Side-chain changes in an antibody against an HTH HARE-type domain

The surface covered by this antibody Fv consisted of two helices and the loops that follow them, where small alanine side chains lay among charged, mostly acidic residues. It belonged to an HTH HARE-type domain-containing protein from Actinomycetes.

Target sequence: MAERRRPGAVRDSILRAYDAQKKGSELTVAEIRDAVSADLGEDVPSSSVRSYLNINTPDKFIRTARGTYRLVRR

Starting design: VH: QVQLVQSGAEVKKPGASVKVSCKGSGYTFTNYFIHWVRQAPGQRLEWIGEILSYTGSTRYNQKFKGRVTLTVDISASTAYMELSSLRSEDTAVYYCARAGFLNPIFDIWGQGTLVTVSS VL: DVVMTQSPLSLPVTPGEPASISCRSSQSVQLSSGKNQLNWYLQKPGQSPQLLIYGASNRFSGVPDRFSGSGSGTDFTLKISRVEAEDVGVYYCMQKGKLPPTFGQGTKVEIK

This is the structural model for those sequences.
């Protein structure tokens, strides 16, 4: 039986990716997608990652280059 | 040099618990997961679980049915694995290994801790 | 759980000759990006495992170029172009594409 991704799983995994990094780290969509997919044990589409990042820019993220984002620390 | 140093060998009776430590040095401890893997005699390597050193967030292999608890002490750069209700089939060498979130490979391993469970 | 099956389980090799080890997974470990979540480790006698290959084909830092990995999806191969005495030990494949991460049975390489 295929397991459904729980709500917020991609968000939580993206935030874990930044939590595991040095403060101020910039991550590309590709880097995040690969890490999130490994973390969740399933292939996460780049569109899911990109959508979360874009919807939360500039509130939670700063885009520092094409496809590259930094977390706003609080 | 980056290294993980584990606590020494343990001999336990069935039903007891064991707590193995894994001290990291030479790197920023909070930037990595610590994974735990064991190897029983004549058996393949078996993943036990992982802990993110910064948050204490854990994931466990369901096989261990809540008998395992992973913790960290950030101030000591040390991770711990506690395995309870020991059985003879838990006799194994227990390893810790670090993995980065962005490159989730086990690039550094501890030296291993032999846990022997005998009646 | 994803079952990882290695072949052969024992591989005696004459020094200087090639070695080839197969690893097959019960489910694909390839992401849609094309990346394979498949690593190779060597455990030398009396030592902890050490990483050789990650992502099916990428050599880890410091690993000699006589080691190479290939394959995709469910079928993977580790090759040693010329086996040396220091290559003795047990080789394991491991997948991280599905939880829990799982290892193959190991292939014991030894000099005959």

All structures and effects on binding were computed rather than measured. Numbering is sequential along each chain, with antibody residues marked heavy or light. Each mutant was compared with the parent, meaning the best design up to that point.

1. Heavy Y54H, F101Y and L102K were combined. Heavy Tyr54 had rested on target Asp19, heavy Phe101 on target Arg16, Ala17, Ala20, Ala35 and Asp39, and heavy Leu102 on target Gln21 and Leu27. For this mutant, predicted binding was lower. It could not be placed reliably on the target, and the loss could not be assigned to any one change.

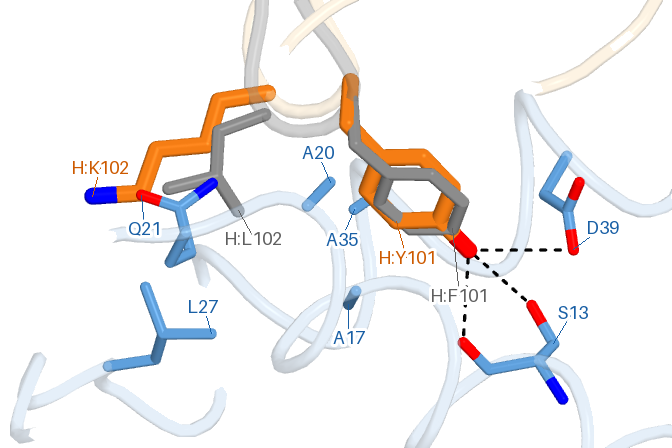
Heavy F101Y and L102K, with old side chains gray and new ones orange, are shown near target Ala17, Gln21, Leu27 and Asp39 in blue. These views use one predicted model apiece and draw its polar contacts as dashes; the text counts only contacts that most of the models share.

2. Heavy N31S shortened an asparagine that only grazed target Ala20 and Gln21. The prediction was essentially no change in binding, and the parent was kept. Serine still brushed target Ala20, suggesting that neither small polar residue contributed much.

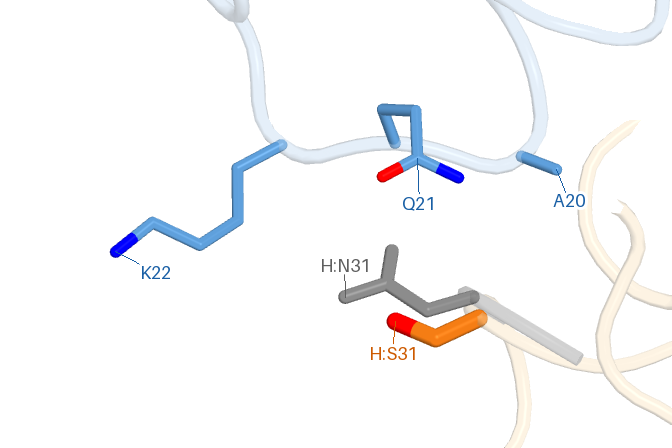
Heavy N31S is shown beside target Ala20, Gln21 and Lys22.

3. Heavy F101Y, made alone, added a hydroxyl to the ring that lay across both target helices. This mutant's predicted affinity probably sank below the parent's. No dependable pose emerged, but a polar tip may have been poorly suited to the alanine-lined site.

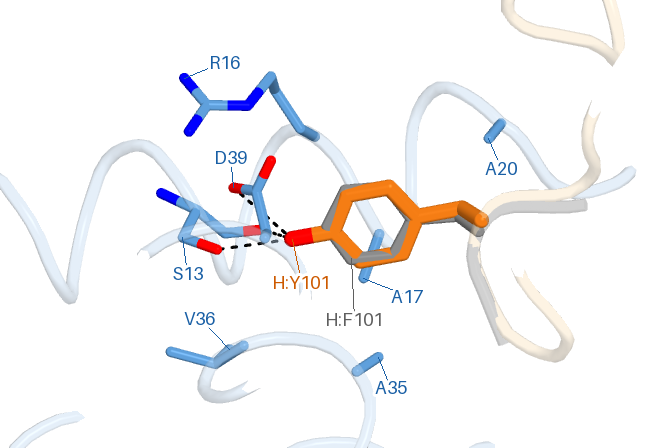
Heavy F101Y is shown among target Arg16, Ala17, Ala20, Ala35 and Asp39.

4. Light S32K replaced a serine that hydrogen-bonded to target Arg33 and Asp43. Computed binding held about steady, and the change was not kept. Lysine lay against target Asp43 without those bonds, so either they were worth little or the new contact made up for them.

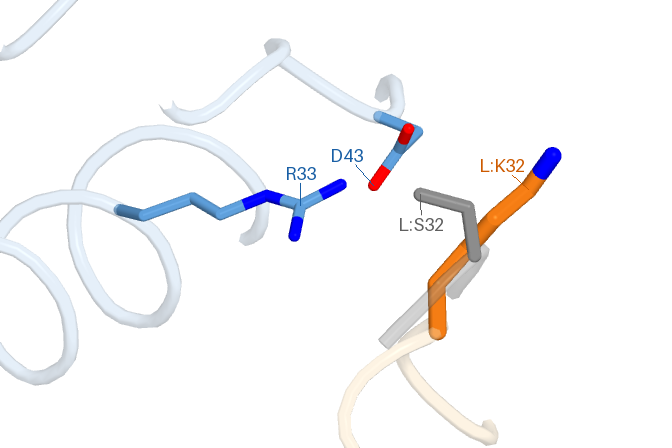
Light S32K is shown with target Arg33 and Asp43.

5. Heavy F101W enlarged the ring seated on target Arg16, Ala17, Ala20, Ala35 and Asp39. The result was a worse predicted binder. Its placement was uncertain, though the indole may have been too bulky for the space between the helices.

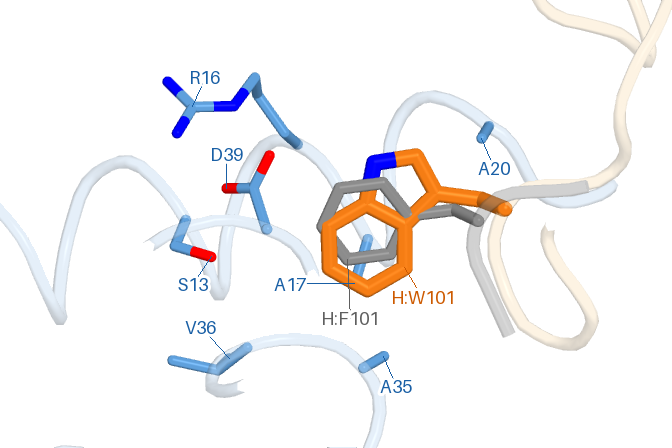
Heavy F101W is shown among target Arg16, Ala17, Ala35 and Val36.

6. Light Q37F replaced a glutamine that scarcely reached target Ala38. Modelled affinity probably rose above the parent's, and this mutant became the parent. The ring packed against target Asp34 and Ala38, while light Leu99 gained contact with target Leu40 and Gly41. A flat nonpolar face likely covered this stretch of helix better than a flexible amide.

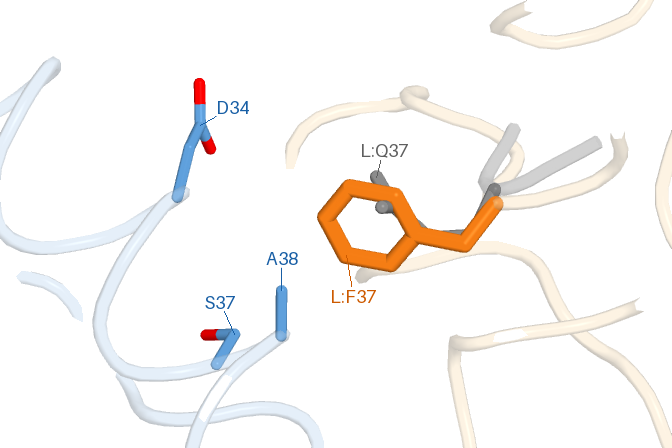
Light Q37F is shown beside target Asp34, Ser37 and Ala38.

7. Light L31R put a charge in place of a leucine lying against target Ser37 and Asp43. Predicted binding was far lower, and no trustworthy pose was found. Despite the acids nearby, the position seemed to need compact nonpolar packing more than a complementary charge.

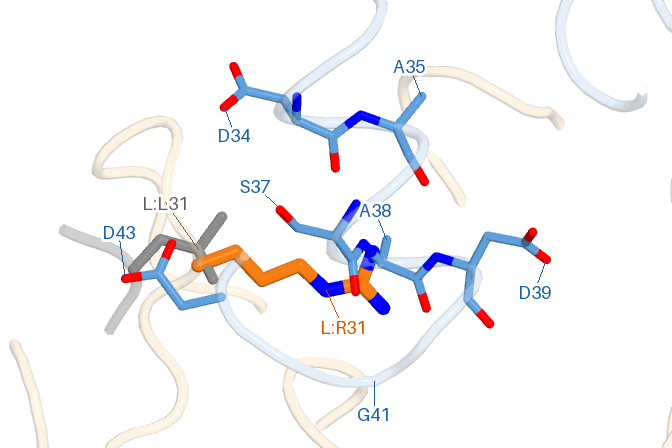
Light L31R, laid onto the parent's pose, is shown near target Asp34, Ser37 and Asp43.

8. Heavy F33V and R59M were joined with light S32G. Heavy Phe33 had no persistent contact, heavy Arg59 formed a salt bridge and a hydrogen bond with target Asp39, and light Ser32 bonded to target Arg33 and Asp43. No appreciable change in binding was predicted, and the parent stayed. Valine made no lasting contact, methionine only skimmed target Asp39, and glycine kept just the backbone bond to target Asp43. The lost interactions may have been dispensable, unless the changes offset one another.

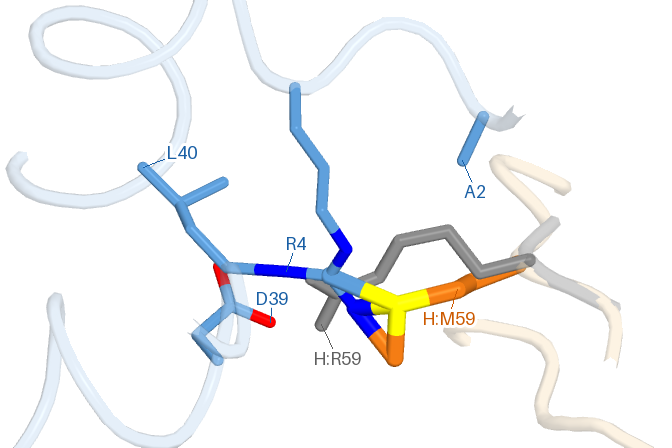
Heavy R59M is shown near target Asp39 and Leu40, with the parent laid onto the mutant's pose.

9. Heavy F101P removed the aromatic ring spanning the two target helices. The mutant's computed affinity probably fell far below the parent's. Its pose was unresolved, but proline presumably left the site unfilled and may also have distorted the loop.

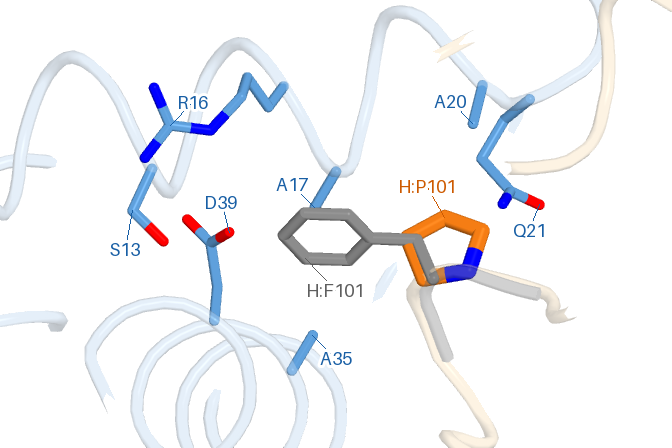
Heavy F101P is shown among target Arg16, Ala17, Ala20 and Ala35.

10. Light S32D placed an acid where serine had bonded to target Arg33 and Asp43. For this change, modelled binding was lower. The backbone bond to target Asp43 survived, but the side-chain bonds were lost and two negative charges now lay close together. Since lysine had been tolerated here, repulsion was the likelier cause.

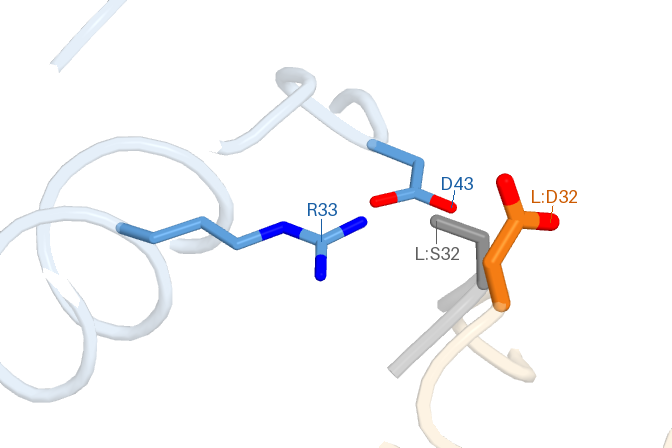
Light S32D is shown with target Arg33 and Asp43.

11. Heavy F101E exchanged the ring covering target Ala17, Ala35 and their neighbours for an acid. A far worse binder was predicted. Although no reliable structure resulted, burying a carboxylate among alanines and near target Asp39 would likely be costly.

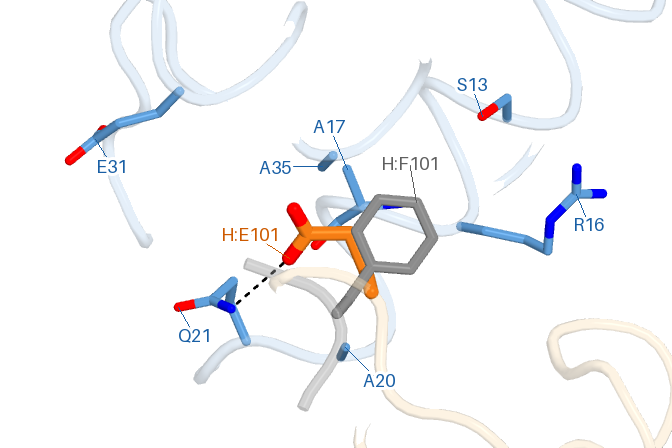
Heavy F101E is shown among target Arg16, Ala17, Ala20 and Ala35.

12. Heavy F101Y was made again at the ring between the target helices, now in the parent carrying light Phe37. Expected affinity probably dropped below the parent's. This time the pose was clear: tyrosine kept most of the packing, lost target Ala20, and hydrogen-bonded to target Ser13 and Asp39. Those bonds apparently did not repay the cost of desolvating and accommodating the hydroxyl.

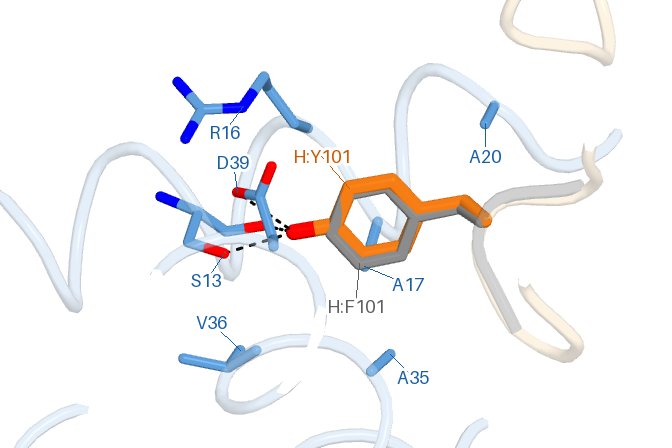
Heavy F101Y is shown with target Ser13, Arg16, Ala20 and Asp39.

13. Light S32K, F37Y and K98N were made together. The serine had bonded to target Arg33 and Asp43, the phenylalanine had covered target Asp34 and Ala38, and the lysine had grazed target Gly41. Predicted binding was lower, with no well-defined pose. Because light S32K had been neutral in an earlier parent, suspicion fell on the other two changes, though neither was isolated.

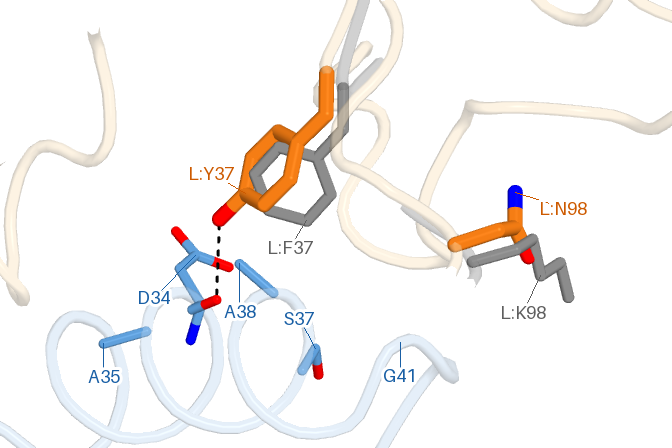
Light F37Y and K98N are shown near target Asp34, Ala38 and Gly41.

14. Heavy F33K accompanied light K35R and K98T. Heavy Phe33 had no stable contact, light Lys35 formed a salt bridge with target Asp34, and light Lys98 brushed target Gly41. The combination was computed to be a worse binder. Yet the new lysine paired with target Asp39, arginine preserved the existing bridge, and threonine still brushed the glycine. The contacts did not explain the loss.

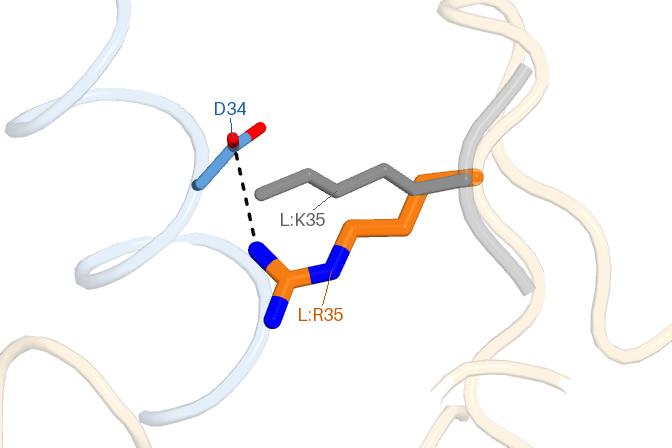
Light K35R is shown beside target Asp34.

15. Heavy Y54S trimmed away the ring that rested on target Asp19. Predicted affinity probably climbed above the parent's, and the change was carried forward. Serine hydrogen-bonded to the backbone of target Asp19, although heavy Phe101 lost touch with target Ala20. A short hydrogen-bond donor seemed to suit this helix end better than a large ring.

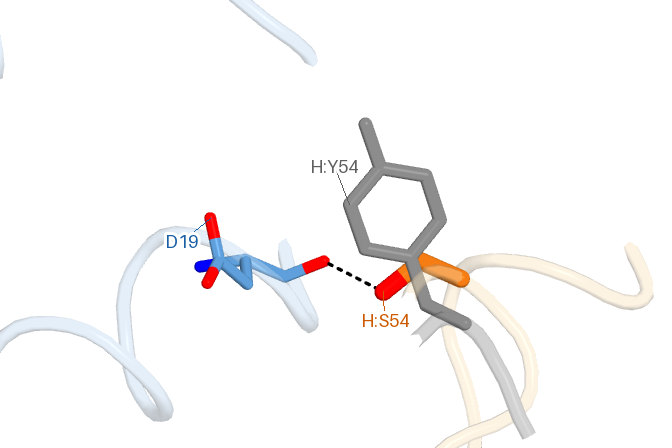
Heavy Y54S is shown beside target Asp19.

16. Heavy L52N put an amide in place of a similarly sized leucine packed against target Arg16 and Ala20. Computed binding was far lower. Asparagine held no lasting contact, and the bonds from heavy Ser54 to target Asp19 and from light Ser33 to target Asp34 disappeared. The leucine's packing may therefore have steadied the wider interface.

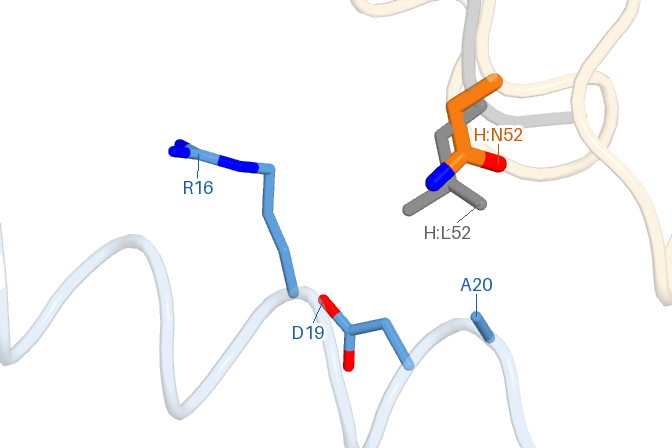
Heavy L52N is shown with target Arg16, Asp19 and Ala20.

17. Heavy N31L was combined with light S33W and G97L. The asparagine had lightly touched target Ala20, Gln21 and Lys22, the serine had bonded to target Asp34, and the glycine had skimmed target Gly41 and Glu42. The result was a better predicted binder, which became the parent. Heavy Leu31 packed against target Gln21 and Lys22. Light Trp33 kept a bond to target Asp34 while spreading over target Arg33, Ser37, Asp43, Val44 and Pro45. Light Leu97 met target Gly41, whose backbone gained a bond from light Lys98. Fuller coverage of the loops plausibly helped, but no single change could be credited.

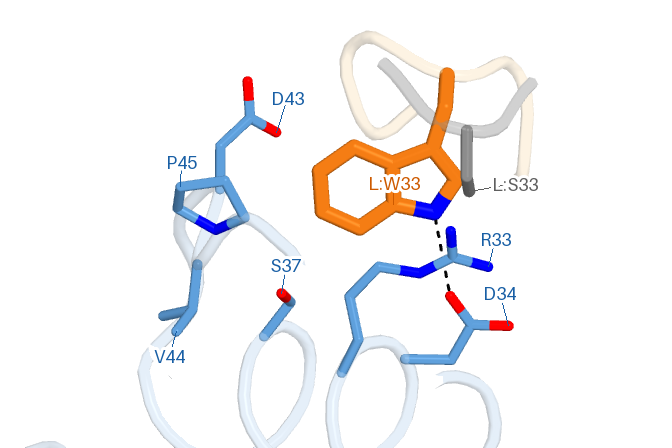
Light S33W is shown among target Arg33, Asp34, Ser37, Asp43, Val44 and Pro45.

18. Heavy L31F and F101M were made with light F37N. Heavy Leu31 had lain on target Gln21 and Lys22, heavy Phe101 across both helices, and light Phe37 on target Ala38. Modelled affinity probably sank below the parent's. Both heavy replacements kept their partners, whereas asparagine hardly reached target Ala38. That loss of packing may have mattered, in line with mutant 6, but the changes were not separated.

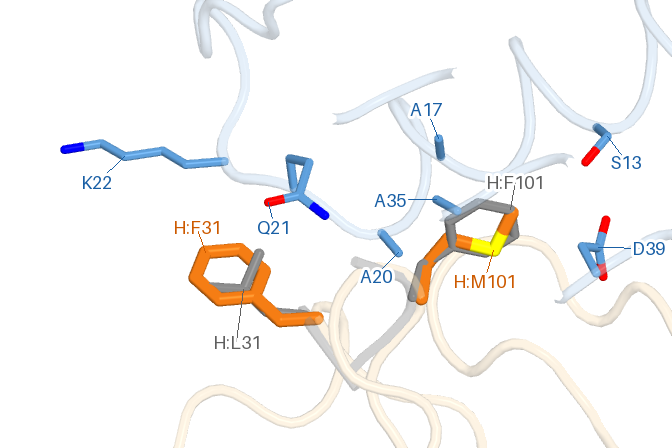
Heavy F101M and L31F are shown near target Ala17, Gln21, Lys22 and Ala35.

The best design was mutant 17, which carried heavy N31L and Y54S with light S33W, Q37F and G97L. It was predicted to bind far better than the start, through a confidently modelled interface.

Final design: VH: QVQLVQSGAEVKKPGASVKVSCKGSGYTFTLYFIHWVRQAPGQRLEWIGEILSSTGSTRYNQKFKGRVTLTVDISASTAYMELSSLRSEDTAVYYCARAGFLNPIFDIWGQGTLVTVSS VL: DVVMTQSPLSLPVTPGEPASISCRSSQSVQLSWGKNFLNWYLQKPGQSPQLLIYGASNRFSGVPDRFSGSGSGTDFTLKISRVEAEDVGVYYCMQKLKLPPTFGQGTKVEIK

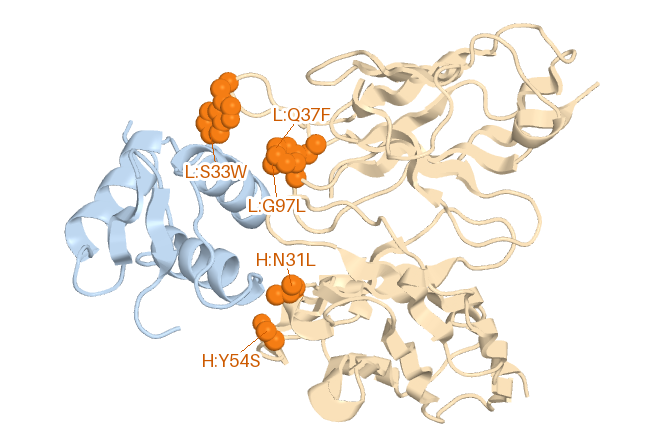
The final complex is shown with the target pale blue, the antibody pale orange, and side chains that differ from the start as orange spheres.

The predictions favored nonpolar packing on this charged target. They called for phenylalanine at heavy 101 across the two helices, leucine at heavy 52 near target Ala20, leucine at light 31 on target Ser37, and phenylalanine at light 37 over target Ala38. At the edges they favored a small hydrogen-bond donor at heavy 54 and, as a group, leucines at heavy 31 and light 97 with tryptophan at light 33. Light 32 was more permissive, provided it brought no acid next to target Asp43. The changes to avoid were a larger ring, a polar group or proline at heavy 101, an amide at heavy 52, and arginine at light 31. An extra hydrogen bond or salt bridge was no assurance of better predicted binding.